# Side-chain swaps in a minibinder for a winged helix DNA-binding protein

Target, a winged helix DNA-binding protein from the Terrabacteria group: MKQDQQIAQWLELTQYVHYIETMMEKSLRQQYNLSLKEFYVLYEINNAQGNKYKINDLIKVVDLSQSAMSRLINRLESFSPSYVTRNECLEDHRAMYIYLTEAGSEIINDASNTYANLLEKVDFNHMRQLTQDSKSEA

Starting binder: NLRRLLELLESTFRELEQYINNAAGAYADDDDDDDDDDDDDGVTFNIGGQSYTARQMKRILRRLYFALRRLIRRAEAAQ

All structures and outcomes here come from computational prediction, not from measurement.

## Step 1: p.Leu71Lys

What happens when Leu71, in the binder's second helix, becomes lysine?

Result: Predicted affinity falls sharply. Leu71 rests against the target's Met24, whereas the lysine variant cannot be placed reliably on the target. A charged group is probably costly beside this nonpolar side chain. The starting design remains the running best.

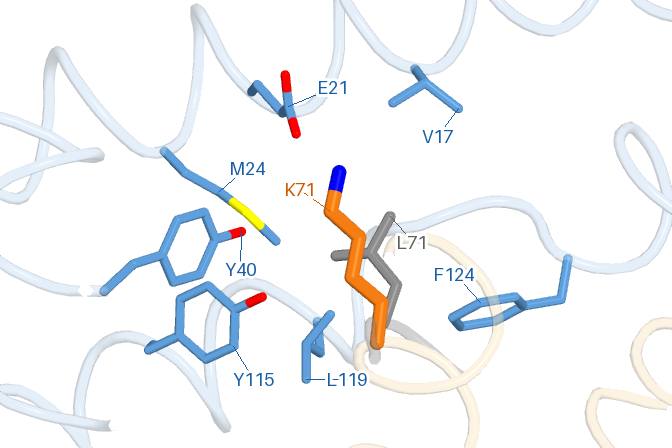
The p.Leu71Lys variant laid onto the earlier pose near Met24, Tyr115 and Phe124, with the old side chain gray, the new one orange and target residues blue. In every panel, a dashed line is a polar contact in that particular model; the text counts only contacts that most of the models share.

## Step 2: p.Leu64Ile

How does isoleucine compare with leucine at position 64 of the same helix?

Result: The variant is expected to be a weaker binder, so Leu64 stays. Both side chains touch the target's Trp10 and Leu13, but isoleucine trades Val17 for Thr14, and binder Leu5 loses target Met127. Isoleucine branches closer to the backbone, which may fit this patch less well.

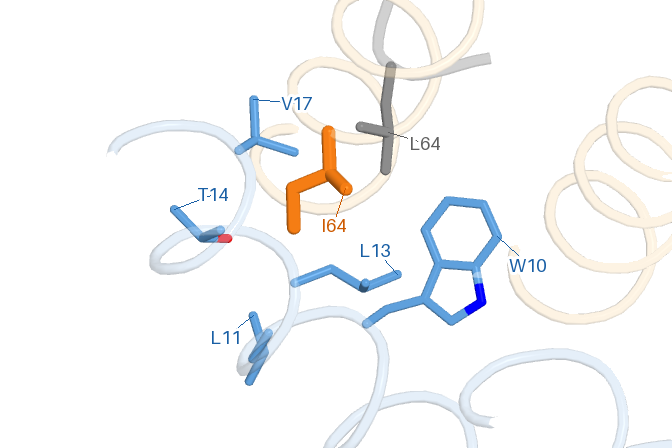
The p.Leu64Ile swap beside target Trp10, Leu13, Thr14 and Val17.

## Step 3: p.Phe13Tyr

What does a hydroxyl on Phe13, in the binder's first helix, do?

Result: The swap is predicted to be harmless, but brings no gain and is not kept. Either ring lies against the target's Trp10, suggesting that the ring supplies the contact and the hydroxyl adds little.

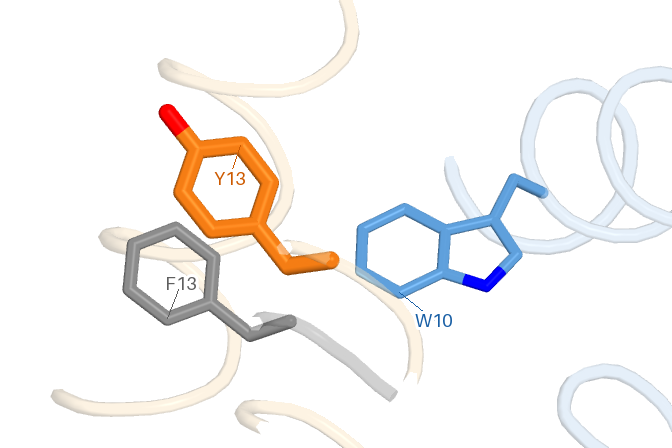
The p.Phe13Tyr swap beside target Trp10.

## Step 4: p.Arg63Phe

How does the binder fare with phenylalanine replacing Arg63 in its second helix?

Result: It is much less likely to bind, by the model. Arg63 forms a salt bridge with the target's Asp63, and the variant has no dependable bound arrangement. An uncharged ring cannot replace that pairing, which may explain the loss. Arginine stays.

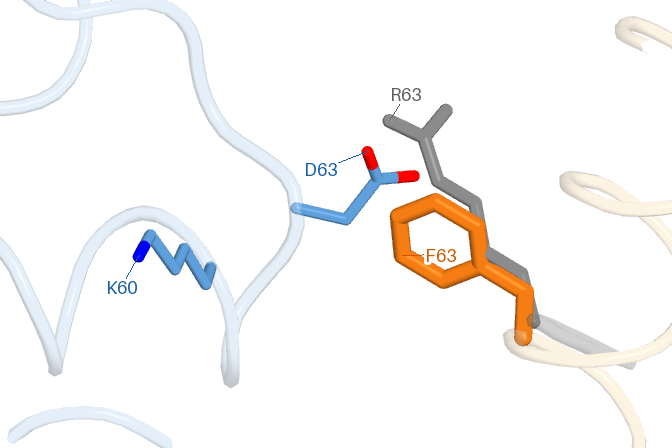
The p.Arg63Phe variant laid onto the earlier pose near target Lys60 and Asp63.

## Step 5: p.Leu2Ser

What follows when Leu2, at the start of the first helix, becomes serine?

Result: Predicted affinity decreases steeply, and the swap is dropped. Leu2 leans on the target's Phe124; with serine, the binder's placement becomes uncertain. A small polar side chain probably offers that ring too little nonpolar surface.

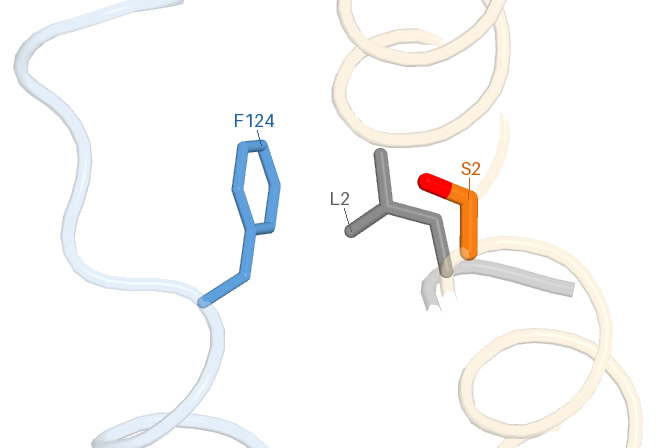
The p.Leu2Ser variant laid onto the earlier pose near target Phe124.

## Step 6: p.Tyr52Leu

What is the effect of leucine in place of Tyr52, on the binder's second strand?

Result: The swap is predicted to be very harmful. Tyr52 only grazes the target's Leu11, yet the variant yields no trustworthy complex. So light a contact does not explain the loss; the ring may help support the binder's own fold. Tyrosine stays.

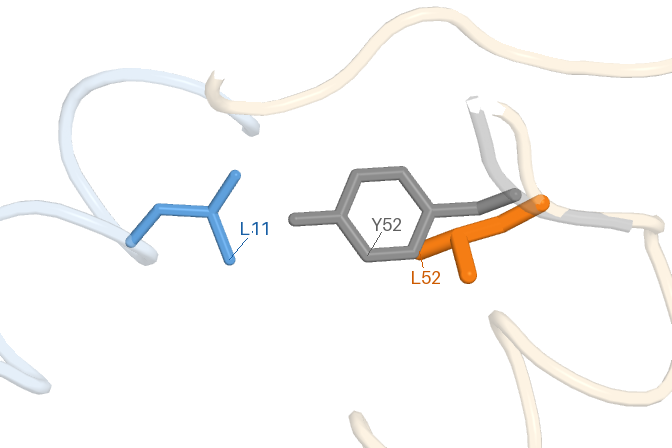
The p.Tyr52Leu variant laid onto the earlier pose near target Leu11.

## Step 7: p.Thr12Val

How does valine compare with the similarly shaped Thr12 in the first helix?

Result: Predicted affinity falls, so threonine stays. Valine keeps the contact with the target's Trp10 and adds Ser134 and Lys135, while binder Ser11 gains a hydrogen bond to that lysine. These additions do not account for the decline, though threonine's hydroxyl may have some unseen role.

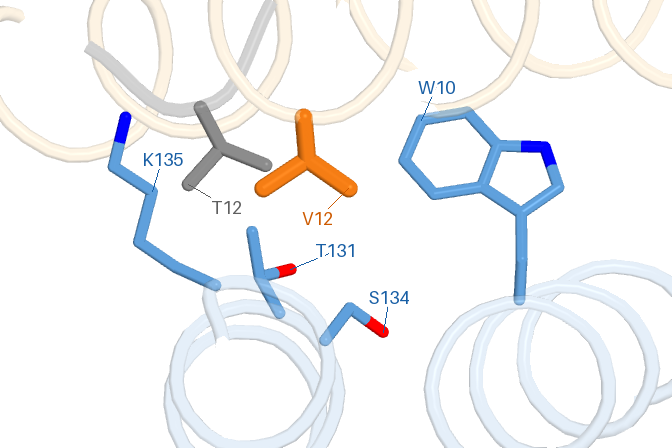
The p.Thr12Val swap among target Trp10, Thr131, Ser134 and Lys135.

## Step 8: p.Tyr19Asn

What happens when Tyr19, further along the first helix, becomes asparagine?

Result: The variant is expected to be a far weaker binder and is set aside. Tyr19 lies against the target's Gln3 and Ile7 and hydrogen-bonds to Asp4; the variant's bound position is unresolved. Asparagine can also form hydrogen bonds, but probably lacks the reach and surface needed here.

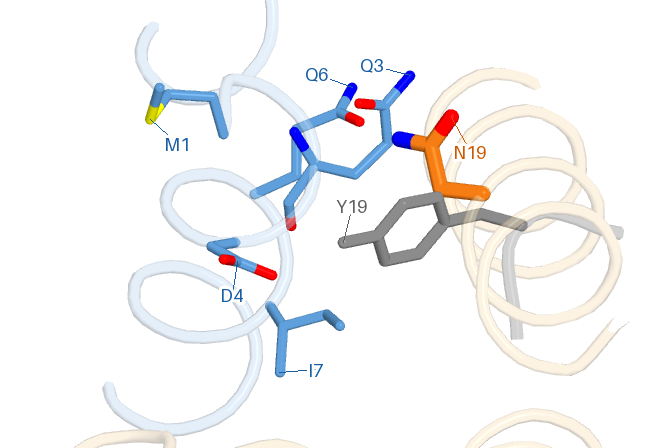
The p.Tyr19Asn variant laid onto the earlier pose near target Gln3, Asp4 and Ile7.

## Step 9: p.Leu8Glu

What does glutamate do in place of Leu8 in the first helix?

Result: Predicted affinity rises, and this variant becomes the running best. Leucine sits against the target's Thr131 and Gln132, while glutamate only brushes those residues and Arg128. Despite the lighter contact, a negative charge plausibly suits these polar, positively charged surroundings better.

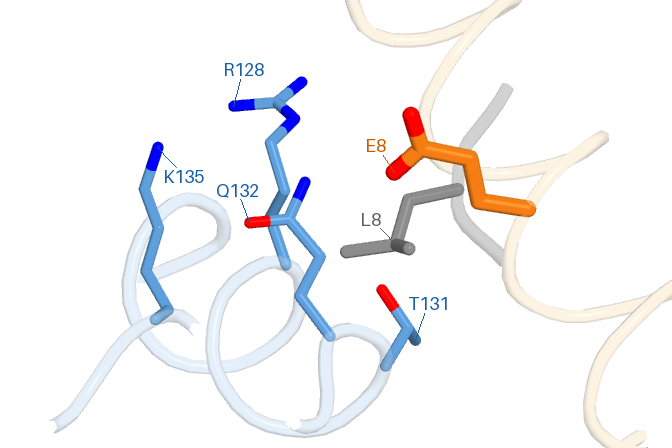
The p.Leu8Glu swap near target Arg128, Thr131, Gln132 and Lys135.

## Step 10: p.Leu5Phe

With Glu8 in place, what happens when the binder's Leu5, one turn away, becomes phenylalanine?

Result: The swap is predicted to be helpful and joins Glu8 in the running best. Like leucine, phenylalanine meets the target's Phe124, Met127 and Arg128, and its broad ring may cover them more fully. Elsewhere, binder Arg4 gains contact with target Arg128, and binder Leu71 with Phe124. Binder Asn1 loses a backbone hydrogen bond to Arg128, and binder Leu9 loses Thr131.

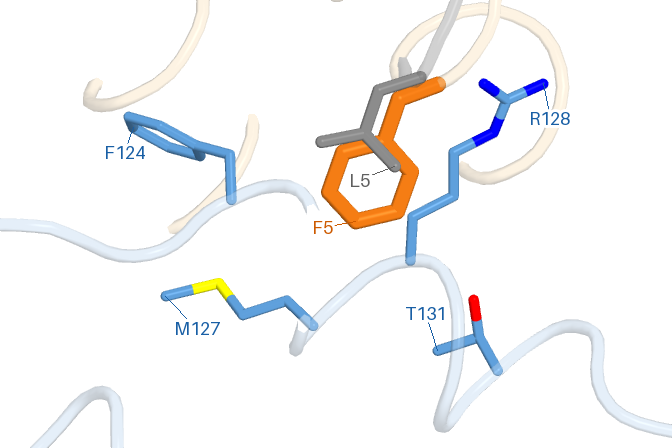
The p.Leu5Phe swap beside target Phe124, Met127 and Arg128.

## Step 11: p.Leu2Ile

How does the running best respond to isoleucine at position 2?

Result: Predicted affinity decreases, so leucine stays. Isoleucine still touches the target's Phe124, and binder Leu68 gains target Leu13. The contacts give no clear reason for the drop, but branching near the backbone may suit the helix or the neighboring ring less well.

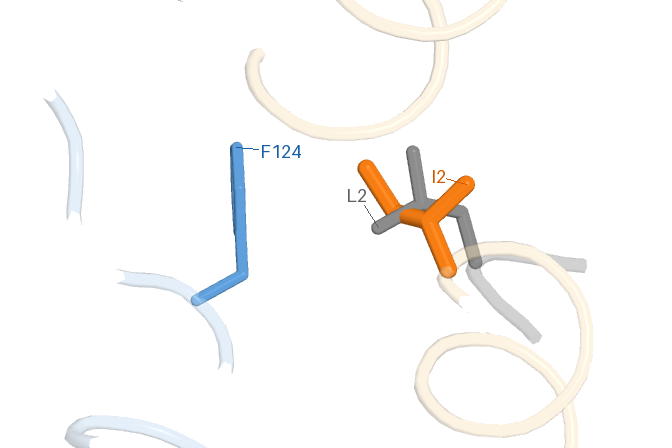
The p.Leu2Ile swap beside target Phe124.

## Step 12: p.Leu2Phe

What about phenylalanine at the same position?

Result: Predicted affinity is essentially unchanged, and the running best keeps Leu2. The new ring preserves the contact with the target's Phe124; binder Leu9 regains target Thr131, while binder Arg4 loses Arg128. Phenylalanine and leucine are both bulky, nonpolar and unbranched at the first side-chain carbon, which may make them interchangeable here.

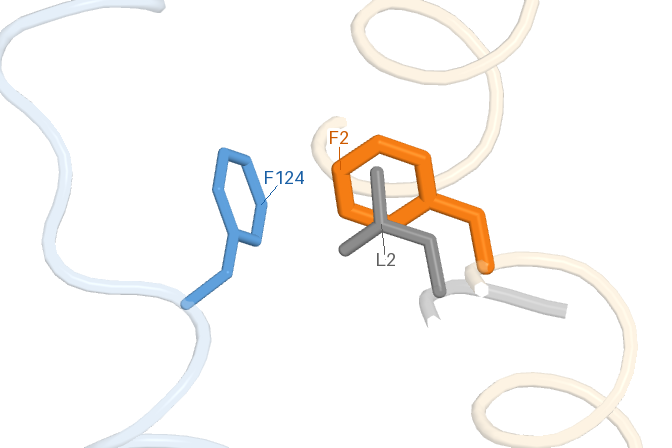
The p.Leu2Phe swap beside target Phe124.

## Step 13: p.Leu2Gln

How does glutamine fare in place of the binder's Leu2?

Result: This variant is less likely to bind, by the model, and is not kept. Glutamine loses the target's Phe124 and finds no lasting partner, although binder Tyr19 gains a packing contact with target Asp4. Together with serine, it suggests that this spot calls for nonpolar surface as well as length.

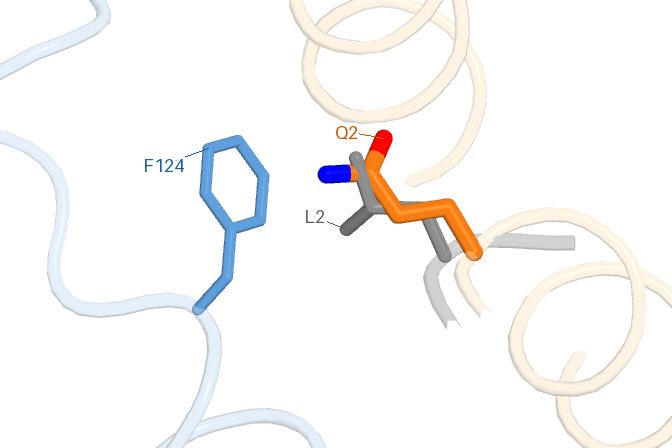
The p.Leu2Gln swap near target Phe124.

## Step 14: p.Thr12His

What happens when the binder's Thr12 becomes histidine?

Result: The swap is predicted to be harmful, and Thr12 remains. Histidine keeps the target's Trp10, reaches Thr131 and hydrogen-bonds to that residue's backbone. As with valine, added contacts accompany a poorer prediction and leave it unexplained.

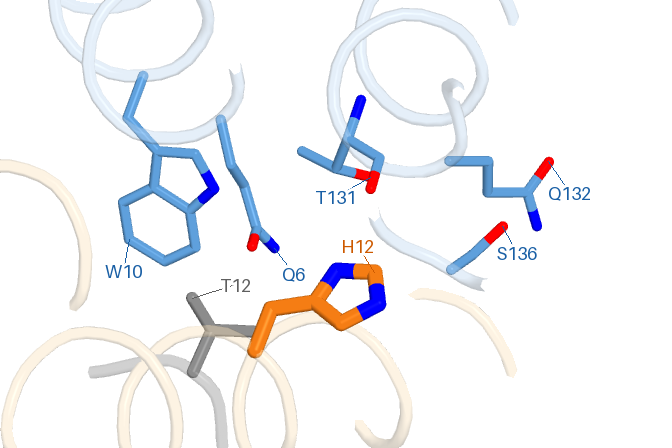
The p.Thr12His swap among target Gln6, Trp10, Thr131 and Gln132.

## Step 15: p.Tyr52Val

Valine is common in strands, so how does it do in place of the binder's Tyr52?

Result: Predicted affinity falls, and tyrosine stays. In the running best, Tyr52 rests on the target's Leu11, whereas valine has no consistent target contact. Binder Ile47 also loses target Asp4 and Ala8, although binder Tyr19 gains packing against Asp4. The leucine and valine outcomes both suggest that the ring helps hold the binder's strands in position.

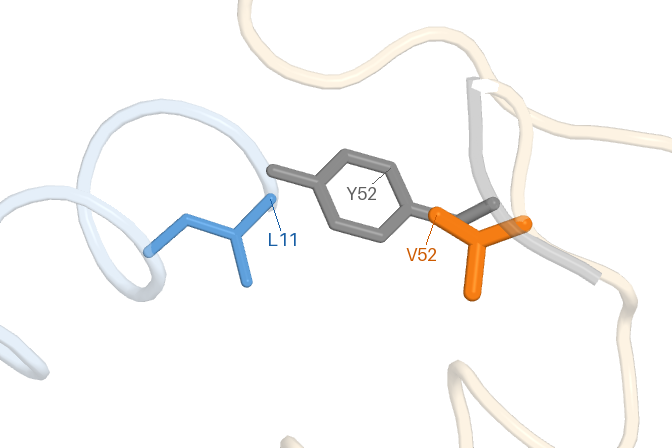
The p.Tyr52Val swap near target Leu11.

## Step 16: p.Leu61Tyr

What does tyrosine do in place of Leu61 in the second helix?

Result: A much weaker binder is expected, so leucine stays. Both residues touch the target's Trp10, but with tyrosine, binder Leu16 loses target Gln3, Ile47 loses Asp4, and Leu71 loses Ile20. Binder Leu68 does gain target Leu13. Such scattered changes suggest that the larger side chain shifts the binder against the target.

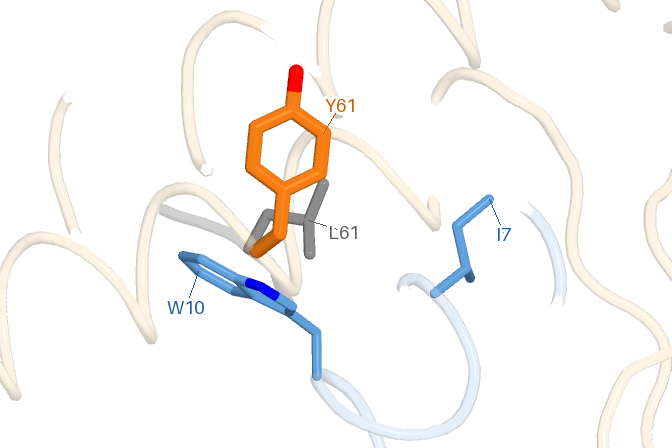
The p.Leu61Tyr swap beside target Ile7 and Trp10.

## Step 17: p.Met57Leu

How does leucine compare with Met57, earlier in the second helix?

Result: Predicted affinity increases, and the swap is carried forward. Methionine touches the target's Ile7, while leucine meets both Ile7 and Leu11; binder Tyr19 also gains packing against target Asp4. The branched, less flexible side chain may sit more snugly against these nonpolar residues.

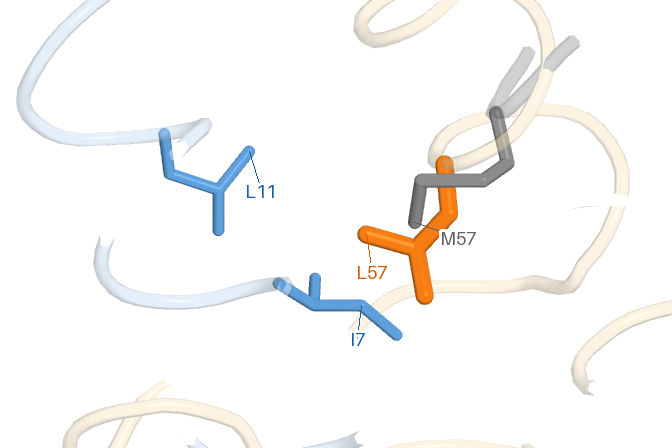
The p.Met57Leu swap beside target Ile7 and Leu11.

## The final design

The best design overall combines p.Leu8Glu, p.Leu5Phe and p.Met57Leu. It is expected to be a much stronger binder than the starting design, and its interface is modelled with confidence.

Final sequence: NLRRFLEELESTFRELEQYINNAAGAYADDDDDDDDDDDDDGVTFNIGGQSYTARQLKRILRRLYFALRRLIRRAEAAQ

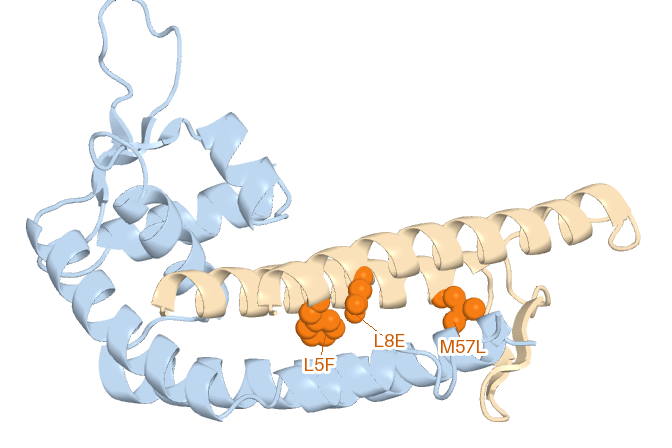
The whole final complex, with the target pale blue, the binder pale orange and the side chains that differ from the start as orange spheres.

## What this target wants from a binder

The predictions favor close nonpolar packing along the target helix bearing Ile7, Trp10 and Leu11. Binder Leu9, Thr12, Phe13, Leu16, Leu61 and Leu64 gather around Trp10, while Ile47 and Leu57 cover Ile7 and Leu11. Leucine is preferred to the alternatives tried at 57, 61 and 64, threonine is preferred at 12, and position 13 accepts phenylalanine or tyrosine. Tyrosine is favored at binder position 19, where it packs and hydrogen-bonds to target Asp4, and at 52, beside target Leu11.

A second patch centers on the target's Phe124 and Met127. Here the predictions favor leucine or phenylalanine at binder position 2, phenylalanine at 5, and leucine at 71, which also meets target Met24.

Charge appears useful where the target offers a partner. In the final model, binder Glu8 forms a salt bridge with target Arg128 and a hydrogen bond with Gln132, and binder Arg74 pairs with target Glu44. Arginine is also favored over phenylalanine at binder position 63, although its initial salt bridge is not among the final contacts.

The predictions argue against polar residues at binder position 2, lysine at 71, isoleucine at 2 or 64, tyrosine at 61, and removing the rings at 19 or 52. They also caution against choosing a side chain merely because it touches more of the target.